# Tuning a nanobody against a Cystobacterineae carrier domain-containing protein

Target sequence, possibly one domain of the full protein: MSIEHPPITQMEQRLAGYWGELLGLQEIGRGDDFISLGGNSLLATMLANRIEDDLGIRPTMGELFNTLGEVATLCEQLVREQAEAGR

Starting nanobody (VHH): EVQLVESGGGVVQPGGSLRLSCAASGFTISNYFLYWYRQAAGIERELIARILTDGSTWYVDSVKGRFTISRDNSENTMYLQMNSLRAEDTGLYYCAALSSDIGVIPDGPYWGQGTLVTVSS

In silico complex, binder last:
């Protein structure tokens, strides 16, 4: 596992924690993608549940199967959109 | 017996174009997320493009503007149009498919065997 591009943003670091826990990995790079690290539909469902529990947003299954950086960008956007819509 | 078969790889000069195909059998792609990966020698496999069931696409920055992913559900086939090819695009190109419904498909995505693209002068 290469970490030539480590997580940078707070959201990337949070998601790297979730991915590491779910996948049994300690070092997750922002360019690593969920499928290549061993993710599947069950683990993606668990990931979505964890994100919803902690952040109140829920990415779709198709959105989770991407790189850490892309998923983080999406989650940041969803959090902003939720805050604007409800408060 | 689920199978993905890539084709269309070959040798091409820098600046050239290739169109890859990923033909599916044993399932209907209409309910599948579809992916292209590439693997250069000595490097981890890289996700380079994907297309969701609603047709929305994503590309890694290194191929944006040069590569186009598409799907043809009537032919049960996904495509990757590669333009303005560079030496760094050399590698084995794999397609992958993941059902959009959980619980029906075995763990992990389905993978093709790969088709080789060589960009060389």
């Amino acid at each position: 596992m290469s970490i030539e591009h480590p997580p940078i943003t707070q959201m990337e670091q949070r998601l790297a924690g979730y991915w590491g826990e779910l996948l049994g990995l300690q070092e997750i790079g922002r360019g690593d993608d969920f499928i290549s690290l061993g993710g599947n539909s069950l683990l993606a469902t668990m990931l979505a549940n964890r994100i919803e529990d902690d952040l109140g947003i829920r990415p779709t299954m198709g959105e989770l199967f991407n790189t850490l950086g892309e998923v983080a960008t999406l989650c940041e956007q969803l959090v902003r959109e939720q805050a604007e819509a409800g408060r | 017996e689920v199978q993905l078969v890539e084709s269309g790889g070959g040798v091409v000069q820098p600046g050239g174009s290739l169109r890859l195909s990923c033909a599916a059998s044993g399932f209907t792609i209409s309910n599948y997320f579809l992916y292209w990966y590439r693997q250069a020698a000595g490097i981890e496999r890289e996700l380079i493009a994907r297309i969701l069931t609603d047709g929305s696409t994503w590309y890694v920055d290194s191929v944006k503007g040069r590569f186009t992913i598409s799907r043809d559900n009537s032919e049960n086939t996904m495509y990757l149009q590669m333009n303005s090819l560079r030496a760094e695009d050399t590698g084995l190109y794999y397609c992958a498919a993941l059902s959009s419904d959980i619980g029906v498909i075995p763990d992990g995505p389905y993978w093709g065997q790969g088709t080789l693209v060589t960009v060389s002068s």

The site combined helices and loops. In CDR1, the binder's Phe33 rested on target Met61 and Gly62, and its Tyr35 on target Ile35 and Phe65. In CDR2, Leu52 met target Gly62, while Trp58 covered target Asn66 and Glu70. CDR3 and the framework added contacts with target Asp33, Ile35, Phe65 and Asn66. Numbering is sequential along each chain and follows no antibody scheme.

All structures and binding outcomes here are in silico predictions, not measurements. Each round mutated the current lead, meaning the best design up to that point.

Round 1. Arg50 to Tyr and Trp58 to Thr, both in CDR2, had a strongly unfavorable predicted effect on binding. Arg50 had only grazed target Gly62 and Asn66, whereas Trp58 had lain against target Asn66 and hydrogen-bonded to target Glu70. The variant could not be placed reliably on the target, and the two mutations' effects could not be separated.

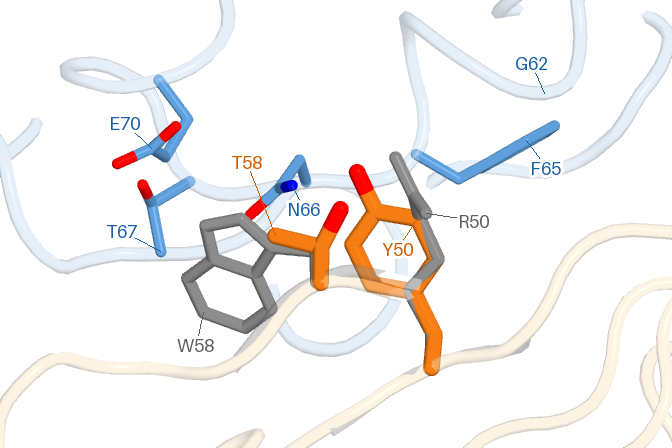
Arg50 to Tyr and Trp58 to Thr overlaid on the earlier pose near target Gly62, Asn66 and Glu70, with old side chains gray, new ones orange and target residues blue. Only one of the repeated predictions is pictured each time, with dashes for its possible hydrogen bonds; the text counts only contacts that most of the models share.

Round 2. With Phe33 to Gly, Tyr35 to Gln and Leu52 to Ile, predicted binding worsened sharply. The original side chains had covered target Ile35, Met61, Gly62 and Phe65, and no dependable complex emerged without them. Removing two aromatic rings from a largely hydrophobic patch was a plausible cause.

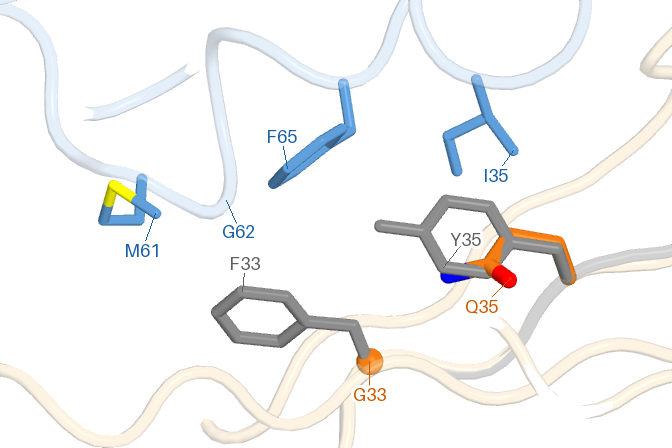
Tyr35 to Gln and Phe33 to Gly on the earlier pose, near target Ile35, Met61 and Phe65.

Round 3. For this binder, Thr53 to Pro with Ile102 to Pro greatly hindered modelled binding. Thr53 in CDR2 had made no lasting contact, and Ile102 in CDR3 had just brushed target Ser41, Thr45 and Met61. The variant's placement was uncertain. Proline restricts the backbone, so either mutation might have distorted its loop.

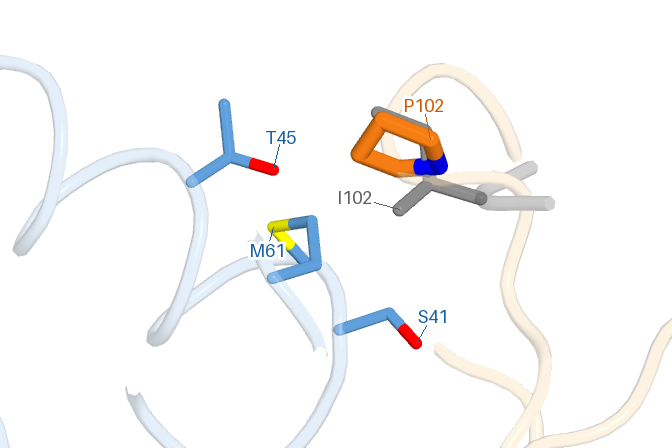
Ile102 to Pro beside target Ser41, Thr45 and Met61.

Round 4. Trp58 to Thr alone was predicted to make the binder far less potent than the current lead. No convincing binding arrangement remained. Threonine is probably too small to replace an indole ring spanning target Asn66 and Glu70, and this mutation was enough to produce a loss like that of round 1.

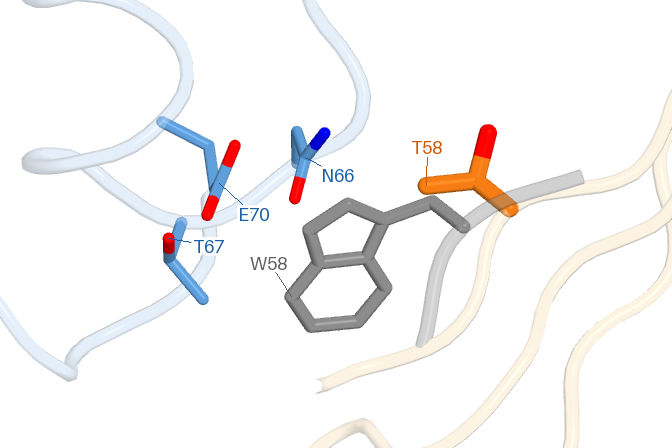
Trp58 to Thr beside target Asn66, Thr67 and Glu70.

Round 5. The computed effect of Leu52 to Ile with Ile102 to Val was unfavorable for binding. Ile52 still sat against target Gly62, while the shorter Val102 skimmed target Thr45 and Met61 but no longer Ser41. The binder's Arg50 even gained a hydrogen bond to the backbone of target Gly62, so the contacts offered no clear explanation.

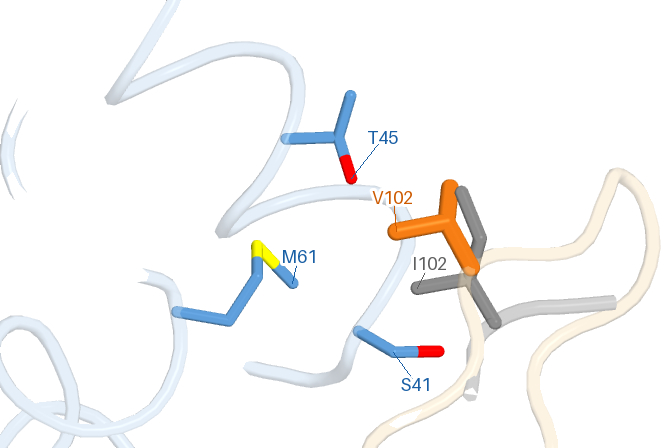
Ile102 to Val near target Ser41, Thr45 and Met61.

Round 6. With Arg50 to Glu and Ile102 to Met, expected binding fell steeply. Both original residues had touched the target only lightly, yet the variant had no reliable fit. Reversing the charge at position 50 may have caused repulsion near target Glu63, although the methionine could also have contributed.

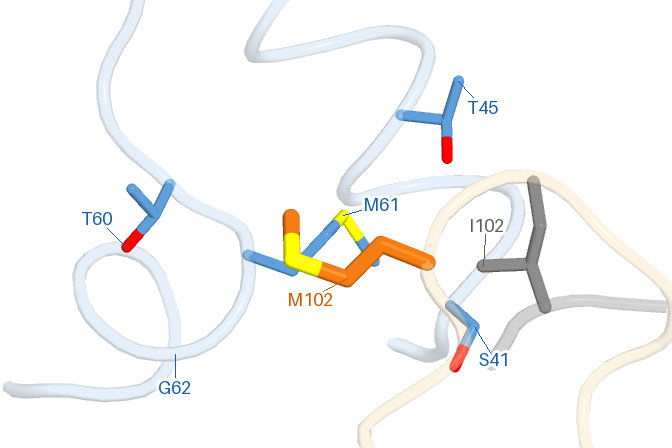
Ile102 to Met on the earlier pose, near target Ser41, Thr45 and Met61.

Round 7. Trp58 to His severely hindered predicted binding. The tryptophan's hold on target Asn66 and Glu70 gave way to an uncertain placement. Histidine is aromatic and can donate a hydrogen bond, so the result suggested that tryptophan's size and reach mattered too.

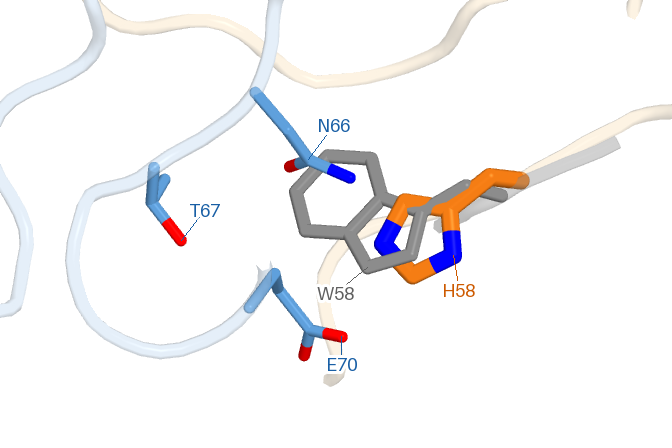
Trp58 to His beside target Asn66, Thr67 and Glu70.

Round 8. Tyr35 to Trp with Gly108 to Asn left the binder less potent in the predictions. Trp35 kept the contacts with target Ile35 and Phe65, and Asn108 in CDR3 turned a faint contact with target Asn40 into a hydrogen bond. A bulkier ring or the loss of glycine's flexibility may have outweighed that bond. The starting design remained the current lead.

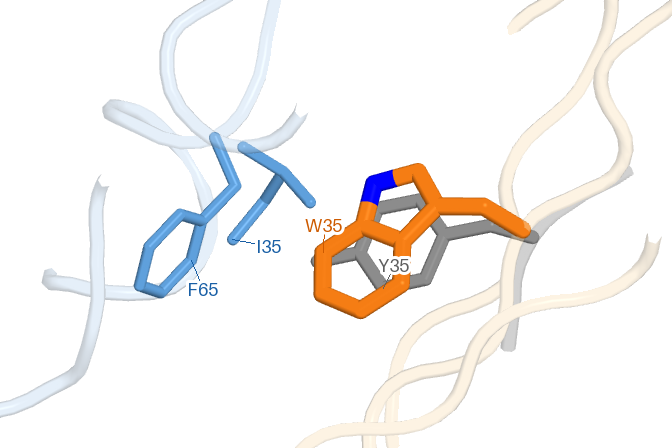
Tyr35 to Trp against target Ile35 and Phe65.

Round 9. Ile102 to Pro on its own had a favorable predicted effect on binding, and the variant became the current lead. Where isoleucine had hardly reached the surface, proline settled against target Ser41 and Met61, perhaps by holding CDR3 in a suitable bend. The binder's Tyr35 gained a hydrogen bond to the backbone of target Gly62, and its Tyr37 and Asp107 met target Ile35 and Asn40, respectively. In exchange, Leu47 left target Asp33 and Trp58 lost its bond to target Glu70. In hindsight, Thr53 to Pro was the likely problem in round 3.

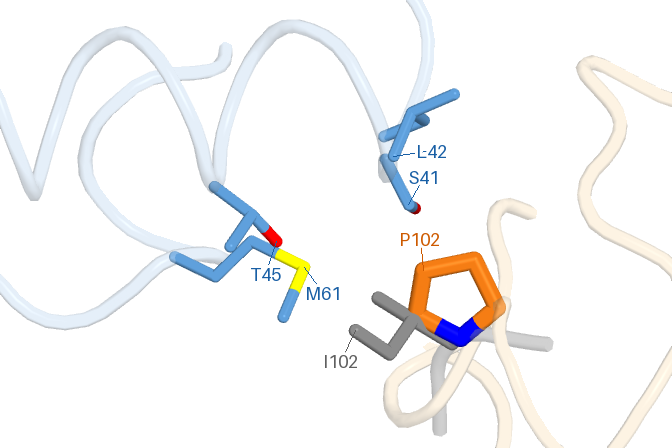
Ile102 to Pro with target Ser41, Leu42, Thr45 and Met61.

Round 10. With Phe33 to His, Arg50 to Asn and Trp58 to Tyr, modelled binding became much worse. The replaced residues had faced the target from Met61 to Glu70, and no trustworthy complex was found. Losing Trp58 was a likely contributor given rounds 4 and 7, but tyrosine was not tested there alone.

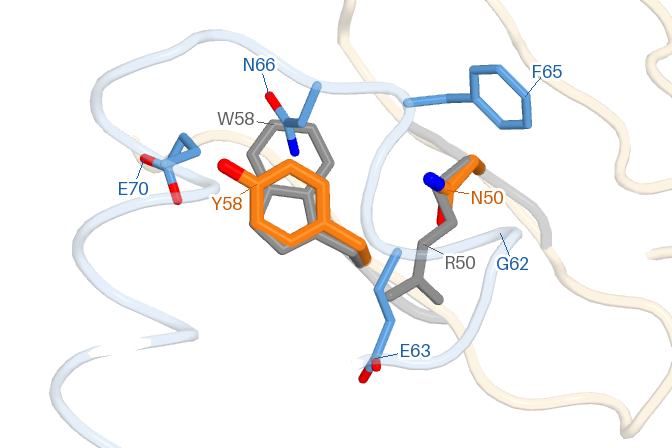
Trp58 to Tyr and Arg50 to Asn on the earlier pose, near target Gly62, Glu63, Asn66 and Glu70.

Round 11. For this binder, Leu98 to Ile with Asp101 to Ser was predicted to be roughly binding-neutral, and the pair was not kept. Ile98 stayed on target Ile35 and Phe65 while trading target Asn40 for Ser41, consistent with a swap between similar hydrophobic side chains. Position 101, also in CDR3, had no stable contact before or after.

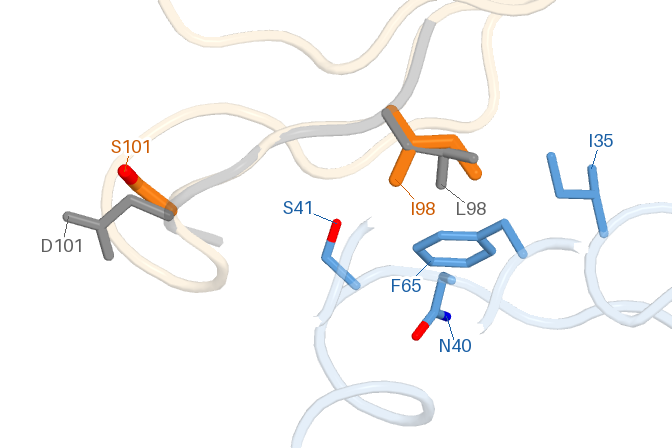
Leu98 to Ile and Asp101 to Ser with target Ile35, Asn40, Ser41 and Phe65.

Round 12. Ser99 to Asn was expected to make the binder less potent than the current lead. This CDR3 residue kept its backbone hydrogen bond to target Ser41, but the binder's Tyr37 and Leu98 came off target Ile35, and its Tyr35 lost the bond to target Gly62. Gains at target Asp33, Phe65 and Glu70 did not compensate. The larger side chain may have nudged the binder across the site.

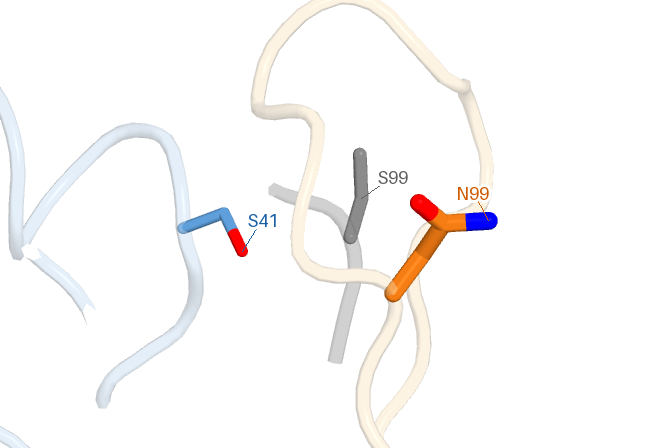
Ser99 to Asn beside target Ser41.

Round 13. Together, Leu98 to Ile, Asp101 to Ser and Gly103 to Tyr had a roughly neutral computed effect on binding, leaving the current lead in place. Ile98 lacked leucine's contact with target Ile35, Ser101 grazed target Ser41, and Tyr103 found no steady partner. Elsewhere, hydrogen bonds formed to target Ser41 and Glu70 and were lost from target Leu42 and Gly62, possibly cancelling out.

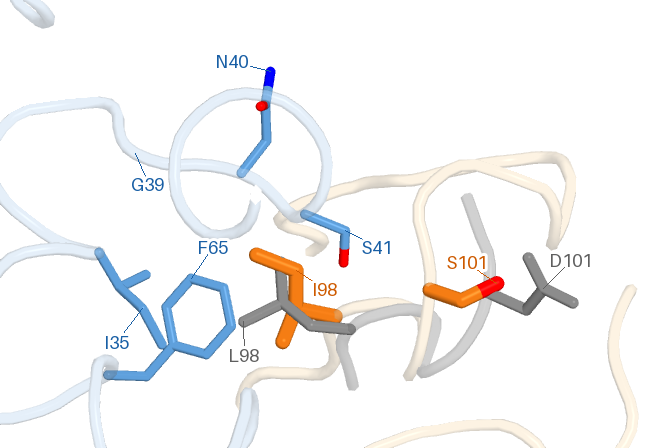
Leu98 to Ile and Asp101 to Ser near target Ile35, Asn40, Ser41 and Phe65.

Round 14. With Tyr35 to Phe, Leu98 to Ile and Ser100 to Ile, predicted binding improved, and all three were carried forward. Phe35 stayed on target Ile35 and Phe65 but lacked the hydroxyl to bond with the backbone of target Gly62, which the binder's Arg50 now engaged. Ile98 kept leucine's partners, and Ile100 lightly touched target Ser41 and Met61. The binder's Phe33 reached target Phe65 and its Leu47 regained target Asp33, while its Asp107 withdrew from target Asn40 and Ser41. The hydrophobic center may have fitted better, though no single mutation could take the credit.

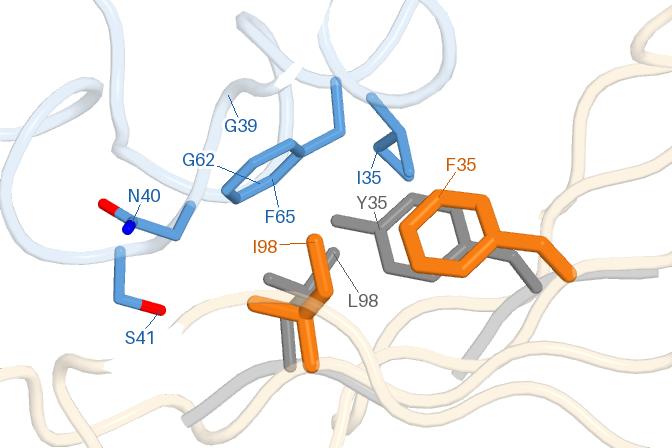
Leu98 to Ile and Tyr35 to Phe with target Ile35, Asn40, Gly62 and Phe65.

Round 15. Arg50 to Glu alone greatly hindered computed binding. Arginine had been hydrogen-bonding to the backbone of target Gly62 and Phe65, and the variant could not be positioned with confidence. Glutamate cannot donate such bonds to backbone carbonyls, and its charge probably sat poorly near target Glu63.

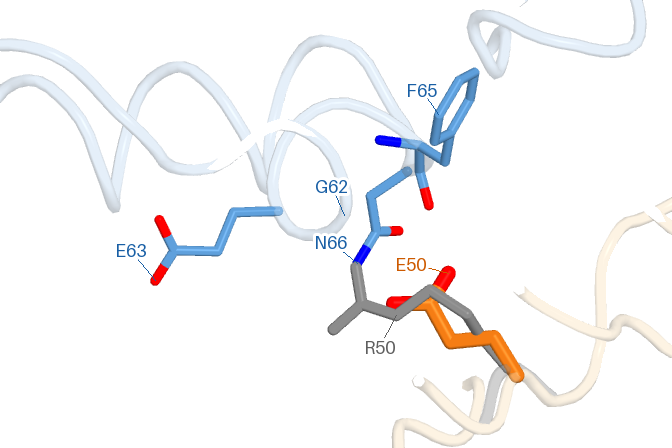
Arg50 to Glu on the earlier pose, near target Gly62, Glu63 and Phe65.

Round 16. Ile98 to Leu with Pro102 to Leu lowered the binder's predicted potency. Leu98 held target Ile35 and Phe65 but lost Asn40, and Leu102 held target Ser41 but lost Leu42. The binder's Arg50 also gave up its bond to target Phe65. The result fitted the value of proline seen in round 9, although either mutation could have contributed.

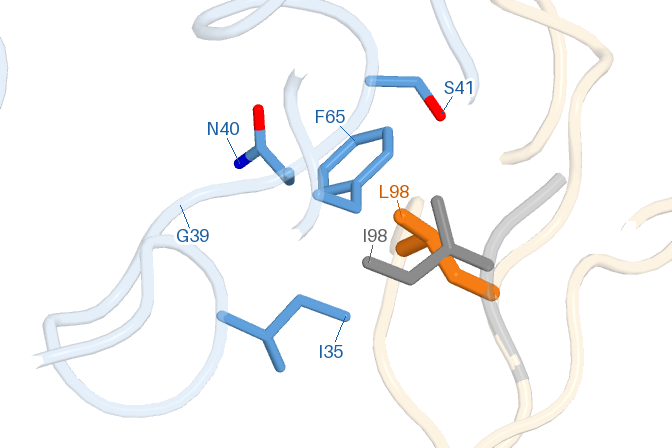
Ile98 to Leu among target Ile35, Asn40 and Phe65.

Round 17. The modelled effect of Phe33 to Asp, Ile98 to Met and Gly108 to Ser was very unfavorable for binding. Phe33 had covered target Met61, Gly62 and Phe65, whereas aspartate scarcely reached the last two, and Arg50 again lost its bond to target Phe65. Met98 retained its contacts and added target Ser41, and Ser108 still only brushed target Asn40. Replacing a ring with a charge on a hydrophobic patch was the likeliest cause, though it was not isolated.

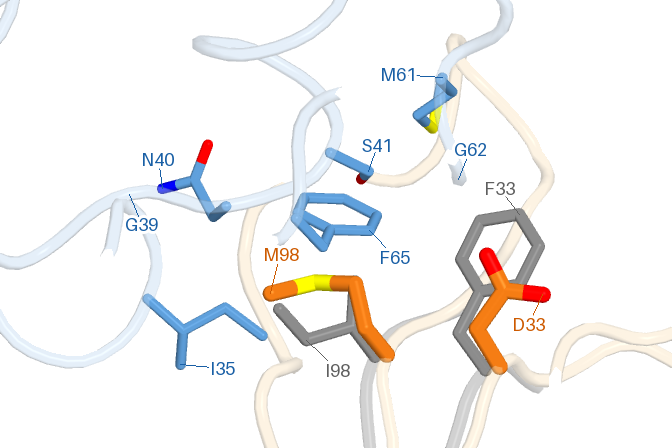
Ile98 to Met and Phe33 to Asp with target Ile35, Met61, Gly62 and Phe65.

Round 18. With Asp101 to Ser and Gly103 to Tyr, expected binding improved, making this variant the current lead. Ser101 made glancing contact with target Ser41 and Met61, where aspartate had made no steady contact, and position 103 still had none. Such small changes did not explain the gain. The same pair had brought no benefit in round 13, before Phe35 and Ile100 were present, so its effect may have depended on those residues.

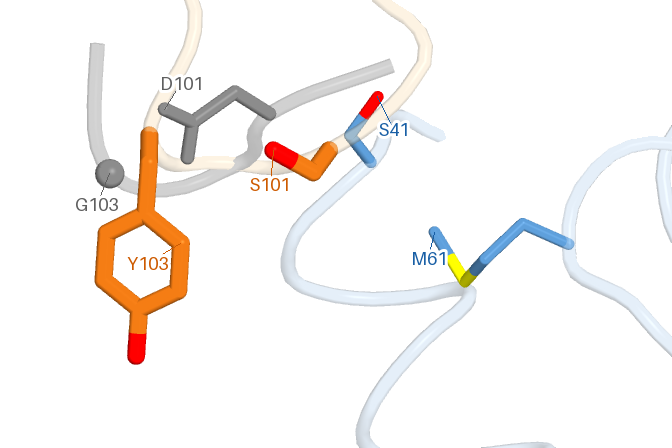
Asp101 to Ser and Gly103 to Tyr with target Ser41 and Met61.

Round 19. For this binder, Ser99 to Asp badly hindered predicted binding. The backbone hydrogen bond to target Ser41 survived, but the side-chain bond disappeared. The binder's Arg50 and Trp58 lost bonds to target Phe65 and Glu70, respectively, and its Pro102 left target Ser41, although its Pro106 picked up target Asn40 and Leu42. Together with round 12, this suggested that a small hydroxyl suited the position better than a larger polar group.

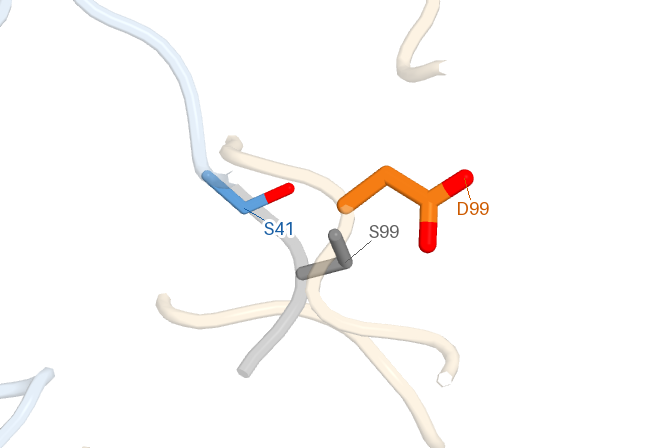
Ser99 to Asp beside target Ser41.

The best design overall came from round 18. It carried Tyr35 to Phe, Leu98 to Ile, Ser100 to Ile, Asp101 to Ser, Ile102 to Pro and Gly103 to Tyr. Its predicted binding was far better than the starting design's, and its interface was modelled with confidence.

Final nanobody: EVQLVESGGGVVQPGGSLRLSCAASGFTISNYFLFWYRQAAGIERELIARILTDGSTWYVDSVKGRFTISRDNSENTMYLQMNSLRAEDTGLYYCAAISISPYVIPDGPYWGQGTLVTVSS

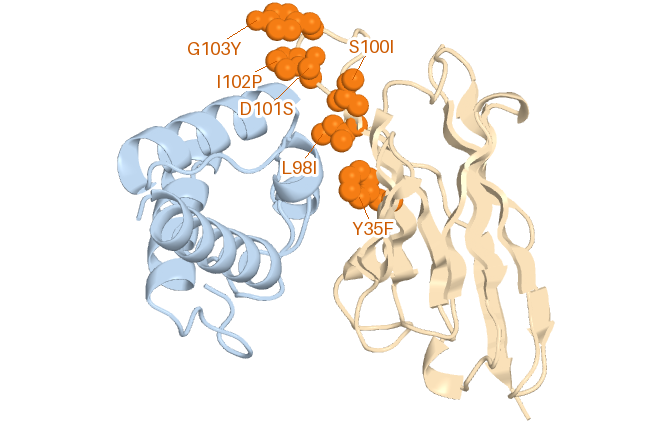
The final complex, with the target pale blue, the binder pale orange and side chains that differ from the start as orange spheres.

Against this target, the predictions favored a hydrophobic center, with the binder's Phe33, Phe35 and Ile98 covering target Ile35, Met61 and Phe65. On one side, they favored tryptophan's large ring at position 58, over target Asn66 and Glu70, and arginine at 50, donating hydrogen bonds to the target backbone. On the other, they favored a small serine at 99, bonded to target Ser41, and proline at 102, against target Ser41 and Leu42. Phe35, Ile98, Ile100, Ser101 and Tyr103 were supported only in combination. The binder's Tyr37, Leu47, Pro109 and Trp111 also made contacts but were never varied, nor was its Glu44, which sat near the like charge of target Asp32.

The predictions argued against a smaller residue at binder position 58, glutamate at 50, and asparagine or aspartate at 99. Less directly, they warned against stripping the CDR1 aromatics or placing proline at 53. An added hydrogen bond was no guarantee of better predicted binding.